# Side-chain replacements in a minibinder against bacterial single-stranded DNA-binding protein

The target is a bacterial single-stranded DNA-binding protein.

Target sequence: MLNRVILIGRLTRDPEVRFLPSGIQVTSLSIAVSRNFKDKNGEWREETSFFDIESYGKLAERVGSQLSKGYQILIEGSLRQDRWESSSGEKRSKVKIVADRIALLGKPGDRNTKSTSTDEDLDIPVEDFESDEDIPF

Starting binder sequence: GPEEEAYREFARRVAVARHRLFRFIVRMVRYMNRVGDDSYMGMPQRMAMEANRVAASGDPEAVARFERELAAAERELERLERQQ

Predicted starting complex, target first:
Amino acid sequence: MLNRVILIGRLTRDPEVRFLPSGIQVTSLSIAVSRNFKDKNGEWREETSFFDIESYGKLAERVGSQLSKGYQILIEGSLRQDRWESSSGEKRSKVKIVADRIALLGKPGDRNTKSTSTDEDLDIPVEDFESDEDIPF
Amino acid sequence: GPEEEAYREFARRVAVARHRLFRFIVRMVRYMNRVGDDSYMGMPQRMAMEANRVAASGDPEAVARFERELAAAERELERLERQQ
């Protein structure tokens, strides 16, 4: 079964960092993804969607320390649905993207500018990325 | 079985193409930001969405078309980079 996602978006806020009981770092990102389309009248419109991204381990460490609100990133990962019951017994669910790779594409106001757009360190090499499919607790 | 082997080959080909696309998108967006050229502003996102469609299709012809499009985009980026 295929479950892969590639997205380009901008951080809506600074990363949130936390740690699992195992000591593994988790970094959560919220990104805005925009698309442009032409409506029936021939006028360009913009639609923005928001996605929750989680990263783990070495990737989480890098993105948690190096990304900030407004940064544009490329994400490759997979969809995961979390389900639980609230204290009142209500069934809850949330869809997130678990990132395998993240690359920094640019910062706010980064047009025709400096080396910040060349930070390839955020494109974590496969050899440094653990291919653990399970989510640690 | 022959059907399982064909799907494995399709999936492998898609994975390779996605990895190539990831690297291309990084290079292309960084180029656009560096030189202030937004002539290609929508292309990286459109190609990412097309890669998802191709992966879901199970169609080797769709993969082949995508590979050709990606190769052409890579050549154009190399041409642009040489002019800098």

None of these binders has been made or assayed, so all structures and effects on binding are predictions.

## A56I

Ala56, in the binder's second helix, only grazes target Leu2 and is replaced with isoleucine. Predicted affinity is essentially unchanged, and the starting design is retained. Ile56 packs against target Leu2, while elsewhere the binder loses both a hydrogen bond and a close approach between like charges. These small changes may cancel out.

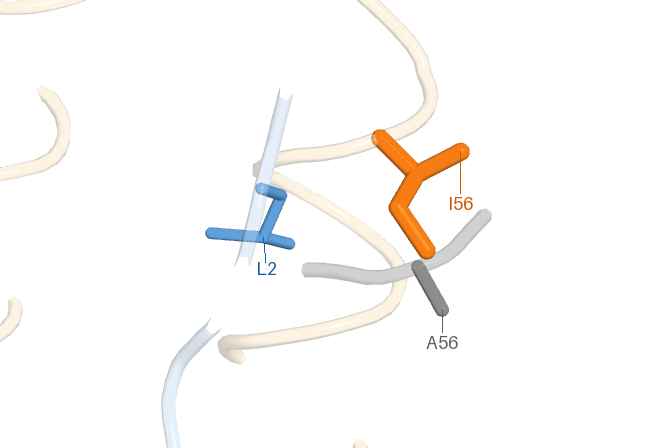
A56I beside target Leu2, with the old side chain in gray, the new one in orange and the target in blue. Each close-up shows one of several predicted models, with close polar atoms joined by dashes; the text goes by what most predictions agree on, which may be fewer bonds.

## V29L

Leucine replaces Val29, which sits in the binder's first helix and rests against target Leu105. The predicted effect is strongly negative, so valine stays. No reliable binding pose emerges, leaving no contacts to interpret. One possibility is that the site is too snug for a longer side chain, even an equally nonpolar one.

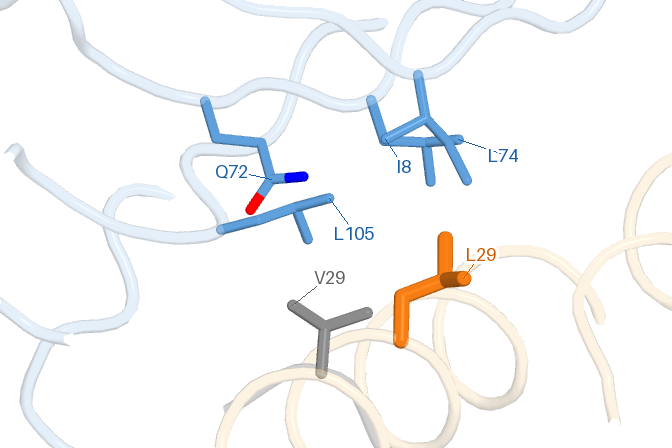
V29L with target Ile8, Gln72, Leu74 and Leu105.

## H19R

His19, in the binder's first helix, hydrogen-bonds to target Arg101 and is changed to arginine. Predicted affinity is higher, and this variant becomes the best design so far. Arg19 lies against target Arg101 and forms a salt bridge with target Asp132. Elsewhere, binder Tyr7 meets target Met1, binder Asn52 hydrogen-bonds to the backbone of target Ile6, and binder Arg23 is no longer near the like charge of target Arg101. The gain may come from the salt bridge, these wider adjustments, or both.

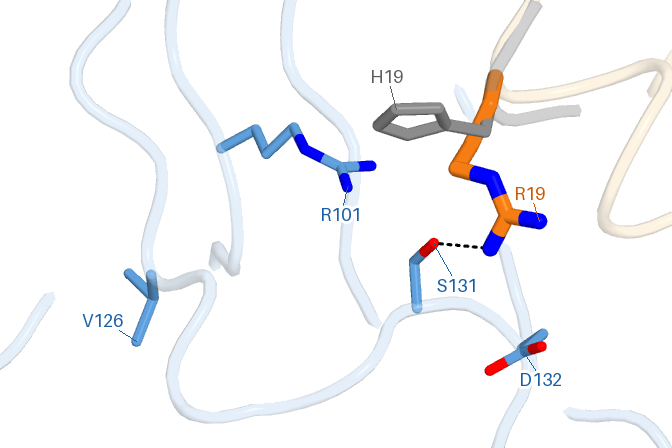
H19R with target Arg101, Val126, Ser131 and Asp132.

## N52Y

Tyrosine replaces Asn52, the residue in the binder's second helix that bonds to the backbone of target Ile6. The predicted effect is negative, and the variant is set aside. Tyr52 contacts target Leu2, Arg4 and Ile6 and hydrogen-bonds to target Arg4 and Glu76. However, the pose moves, and binder Ile25 parts from target Ile8. The ring's new interactions apparently do not repay the loss of the backbone bond and the earlier fit.

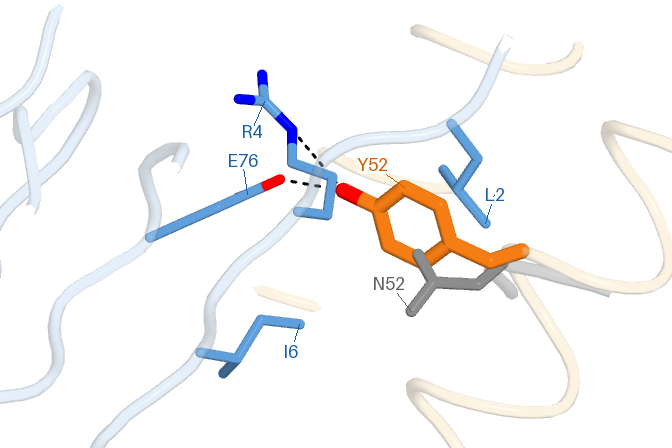
N52Y with target Leu2, Arg4, Ile6 and Glu76, the old binder overlaid on the new pose.

## F22W

Phe22, in the binder's first helix, lies across the target strand residues Leu74, Glu76, Arg101 and Ala103. With tryptophan in its place, predicted affinity is lower, so phenylalanine is kept. Trp22 retains those partners and also touches target Ile75, Ile102 and Val126, but the binder shifts and its Asn52 loses the backbone bond. The larger ring probably fits only by displacing the binder.

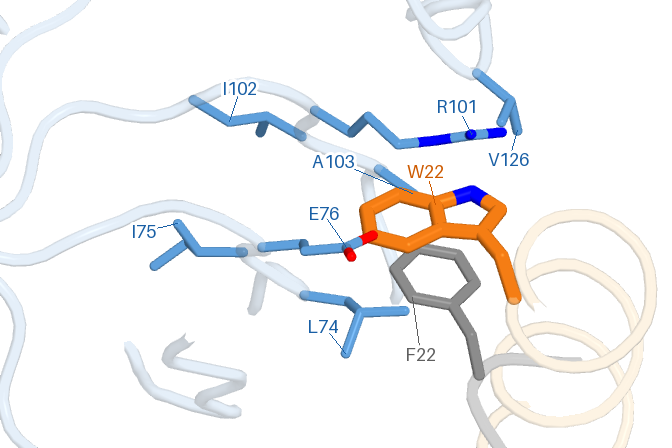
F22W with target Leu74, Ile75, Glu76, Arg101, Ile102, Ala103 and Val126.

## R19D

Aspartate reverses the charge of binder Arg19, which touches target Arg101 and pairs with target Asp132. The predicted effect is neutral, and arginine remains. In a shifted pose, Asp19 forms its own salt bridge with target Arg101, while binder Asn52 loses its backbone bond. Because the target offers both charges nearby, either sign seems able to find a partner here.

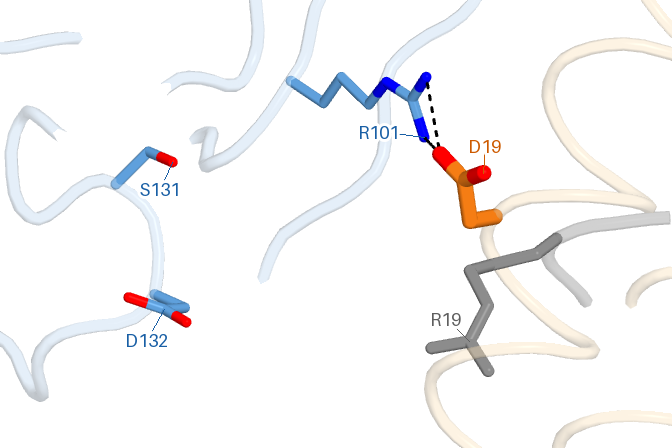
R19D with target Arg101, Ser131 and Asp132.

## N52I

Binder Asn52, hydrogen-bonded to the backbone of target Ile6, is replaced with nonpolar isoleucine. This variant has lower predicted affinity and is dropped. Ile52 touches target Leu2, the pose changes, and binder Ile25 loses target Ile8. Tyrosine and isoleucine both forfeit the backbone bond, which suggests that the small amide helps position the binder on the target's strands.

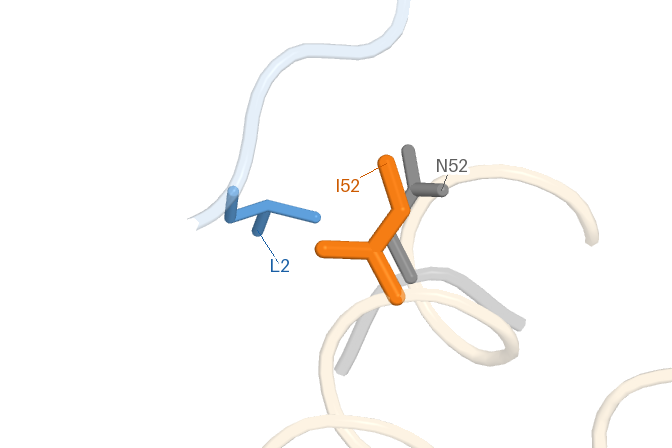
N52I with target Leu2, the old binder overlaid on the new pose.

## F22E

Glutamate replaces binder Phe22, whose ring covers target Leu74, Glu76, Arg101 and Ala103. Predicted affinity is far lower, and the replacement is rejected. The complex cannot be modelled with confidence, so any explanation rests on chemistry alone. Glutamate would remove a broad nonpolar surface and put a negative charge near target Glu76, costs that nearby target Arg101 presumably cannot offset.

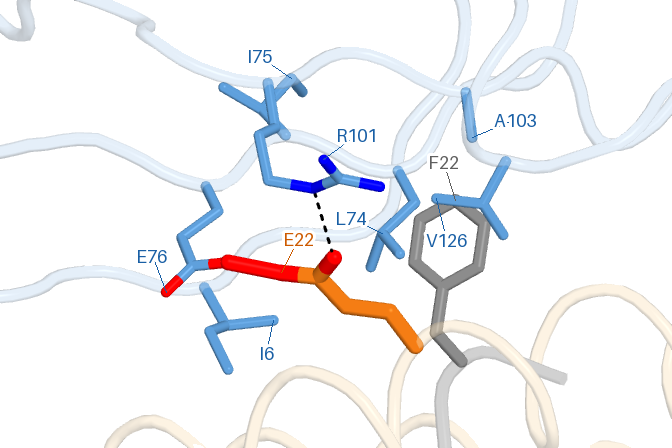
F22E with target residues including Ile6, Leu74, Glu76, Arg101 and Ala103.

## A48Y

Ala48, in the binder's second helix, lightly brushes target Ile6 and Ile8 and is changed to tyrosine. Predicted affinity stays about level, so alanine is retained. Tyr48 settles against target Ile6 in an altered pose. Binder Pro44 and Val26 gain contact with target Ile8 and Ala103, respectively, while binder Ile25 leaves target Ile8 and binder Asn52 loses its backbone bond. Gains and losses appear to balance.

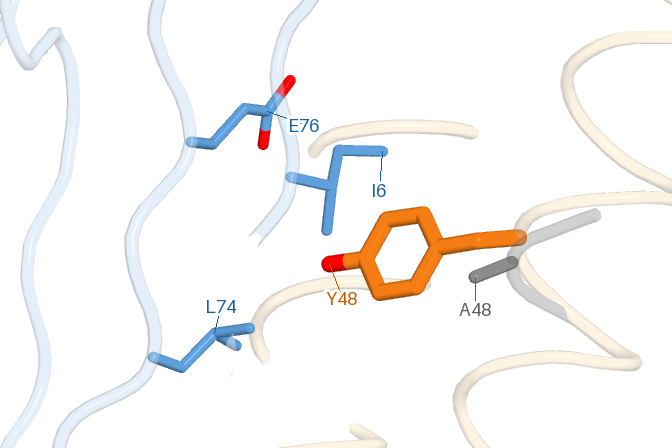
A48Y with target Ile6, Leu74 and Glu76, the old binder overlaid on the new pose.

## A48I

The same binder alanine, at the edge of target Ile6 and Ile8, is replaced with isoleucine. Here the predicted effect is negative, and alanine again stays. Ile48 also meets target Ile6 and moves the pose, with the same losses at binder Ile25 and Asn52. Size alone cannot be the cause, since tyrosine is tolerated. Isoleucine's branch near the backbone may fit poorly, and this variant gains no substitute contact with target Ile8.

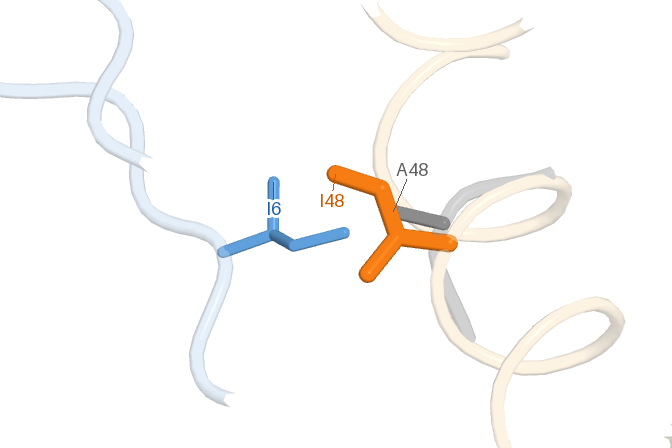
A48I with target Ile6, the old binder overlaid on the new pose.

## V26N

Asparagine replaces Val26 of the binder's first helix, which makes only glancing contact with target Leu74, Ala103 and Leu105. The predicted effect is large and negative, and the variant is discarded. Asn26 touches target Leu105 and hydrogen-bonds to target Asp123, but the binder moves and its Asn52 loses the backbone bond. Removing water from an amide beside this nonpolar patch probably costs more than the new bond returns.

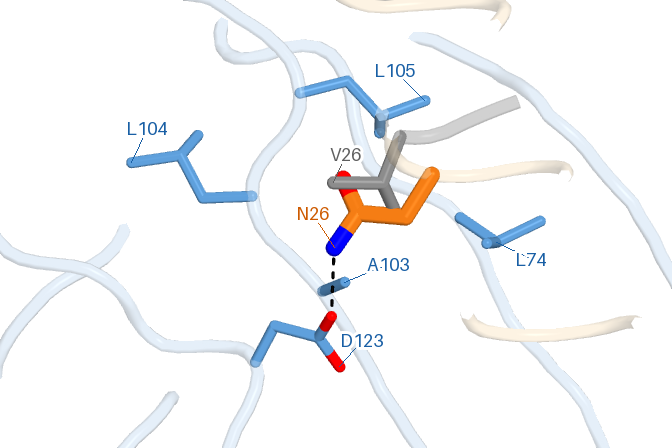
V26N with target Leu74, Ala103, Leu104, Leu105 and Asp123.

## V26L

Binder Val26, loosely set against target Leu74, Ala103 and Leu105, is next changed to leucine. There is no appreciable change in predicted affinity, and valine is kept. Leu26 packs against target Ala103, and binder Tyr7 gains a hydrogen bond to the backbone of target Leu2. Taken with the asparagine variant, this suggests that nonpolar character matters more here than exact size.

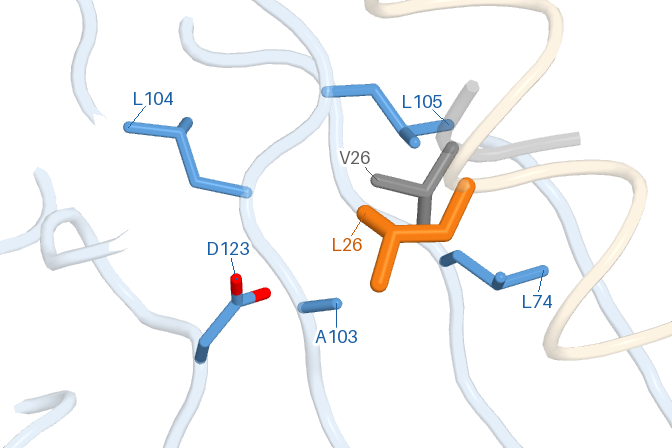
V26L with target Leu74, Ala103, Leu104, Leu105 and Asp123.

## V35T

Val35, late in the binder's first helix, has no consistent contact with the target and is replaced with threonine. The predicted effect is positive, making this variant, which also carries H19R, the best design so far. Thr35 has no lasting partner on the target either, so the contacts do not explain the gain. A polar side chain of similar shape might simply suit this part of the binder.

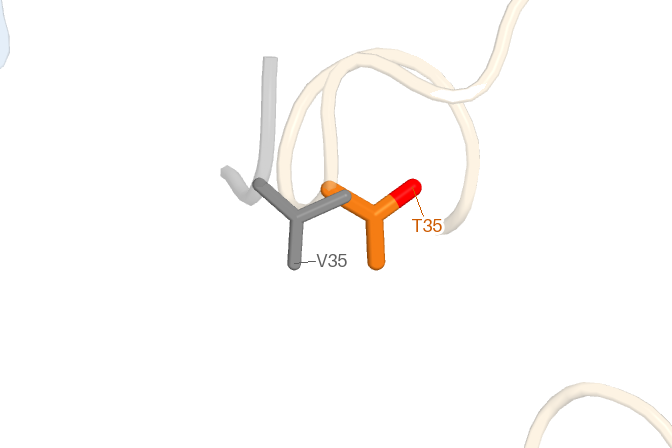
V35T, with no target residue near enough to be drawn.

## R18F

Arg18, in the binder's first helix, forms a salt bridge with target Glu76 and also lies against the like-charged target Arg4. Phenylalanine takes its place. Predicted affinity is far higher, and R18F joins H19R and V35T in the best design so far. Phe18 packs against target Arg4, Val5, Ile6 and Glu76. Relief of charge repulsion, together with burial of nonpolar strand surface, likely outweighs the lost salt bridge.

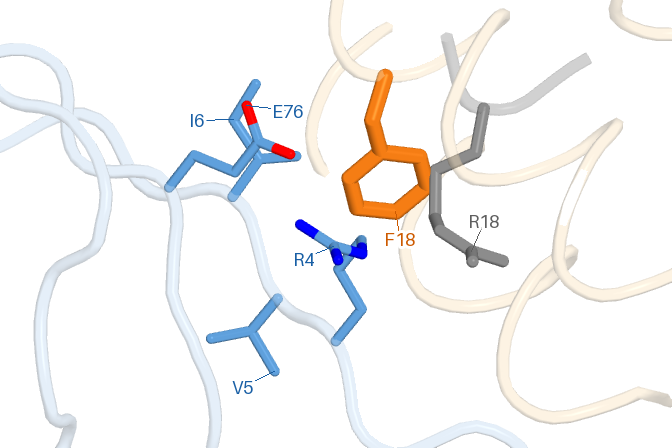
R18F with target Arg4, Val5, Ile6 and Glu76.

## L21F

Phenylalanine replaces Leu21, which contacts target Ile6 from the binder's first helix. The result is lower predicted affinity, so leucine remains. Phe21 still touches target Ile6, and binder Ala48 gains target Ile8. However, binder Phe18 loses target Val5 and Glu76, and binder Phe22 loses target Ile6. An additional ring seems to crowd its aromatic neighbors.

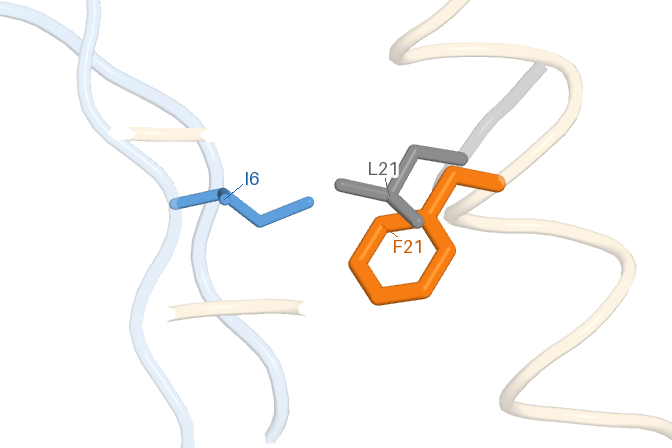
L21F with target Ile6.

## I25P

Ile25, in the binder's first helix, nestles among target Ile8, Leu74 and Leu105 and is changed to proline. The predicted effect is strongly negative, and isoleucine is retained. Pro25 keeps target Ile8 and Leu74, but neither it nor binder Val29 reaches target Leu105, and binder Phe22 loses target Ile6. Binder Tyr7 gains contacts at the target's N-terminus. Proline is shorter and lacks a backbone amide hydrogen, so it probably both reduces packing and distorts the helix.

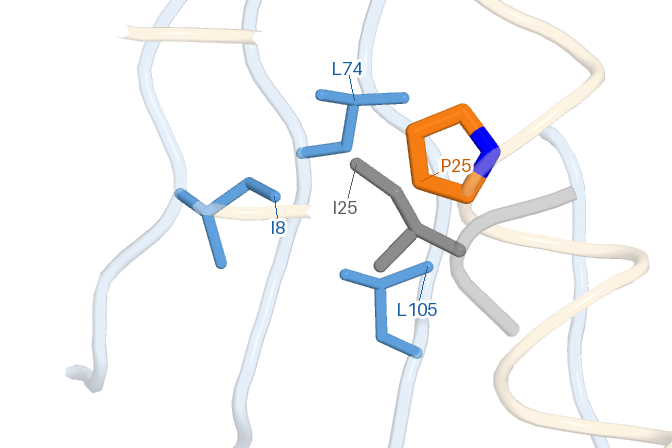
I25P with target Ile8, Leu74 and Leu105.

## N33D

Aspartate replaces Asn33 of the binder's first helix, which hydrogen-bonds to the backbone of target Leu105. Predicted affinity is about the same, and the replacement is not carried forward. Asp33 only skims target Leu105, while binder Tyr7 gains a hydrogen bond to the backbone of target Met1. The original bond may contribute little, or the new one may compensate.

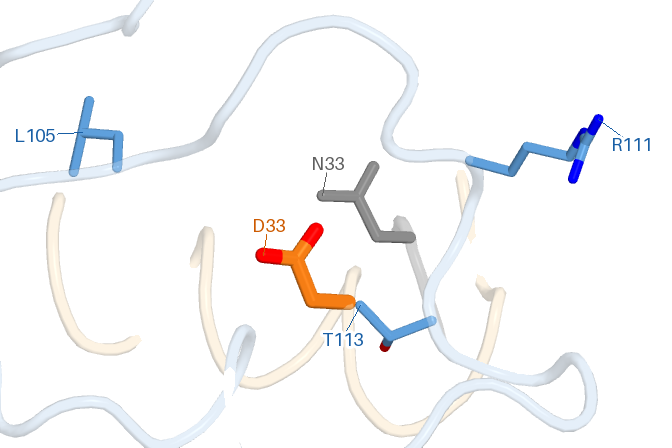
N33D with target Leu105, Arg111 and Thr113.

## H19R, V35T and R18F together

The best design overall carries these three replacements. Its predicted affinity is far higher than that of the starting design, and its interface is modelled with confidence.

Final binder sequence: GPEEEAYREFARRVAVAFRRLFRFIVRMVRYMNRTGDDSYMGMPQRMAMEANRVAASGDPEAVARFERELAAAERELERLERQQ

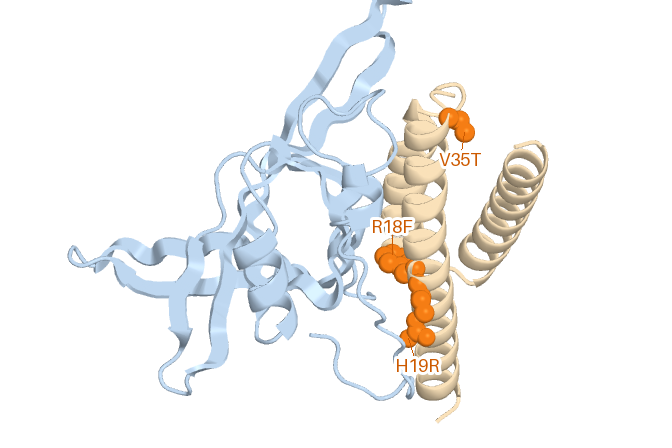
The final complex, with the target in pale blue, the binder in pale orange and the side chains changed by R18F, H19R and V35T as orange spheres.

The predictions favor an unbroken first helix that lays a nonpolar face across target Ile6, Ile8, Leu74, Ala103 and Leu105. Binder Phe18, Leu21, Phe22, Ile25 and Val29 form that face, and binder Phe10 and Val14 extend it to target Leu2. Phenylalanine is preferred to arginine at binder position 18, and to tryptophan or glutamate at 22. Positions 21, 25 and 29 do best with their original aliphatic side chains, while 26 accepts valine or leucine.

In the binder's second helix, the predictions favor asparagine at 52, where it bonds to the target backbone, and alanine or tyrosine over isoleucine at 48. Binder position 19 accepts either charge, although the salt bridge from Arg19 is absent in the final model, where it sits near the like charge of target Arg101. Threonine is favored at binder position 35 without steady target contact, and positions 33 and 56 tolerate the replacements tried.

The changes to avoid, by these predictions, are polar or charged side chains at binder positions 22 and 26, proline at 25, and extra bulk at 21, 22, 29 or 52. More contacts at one residue offer little when they come at the expense of its neighbors' fit.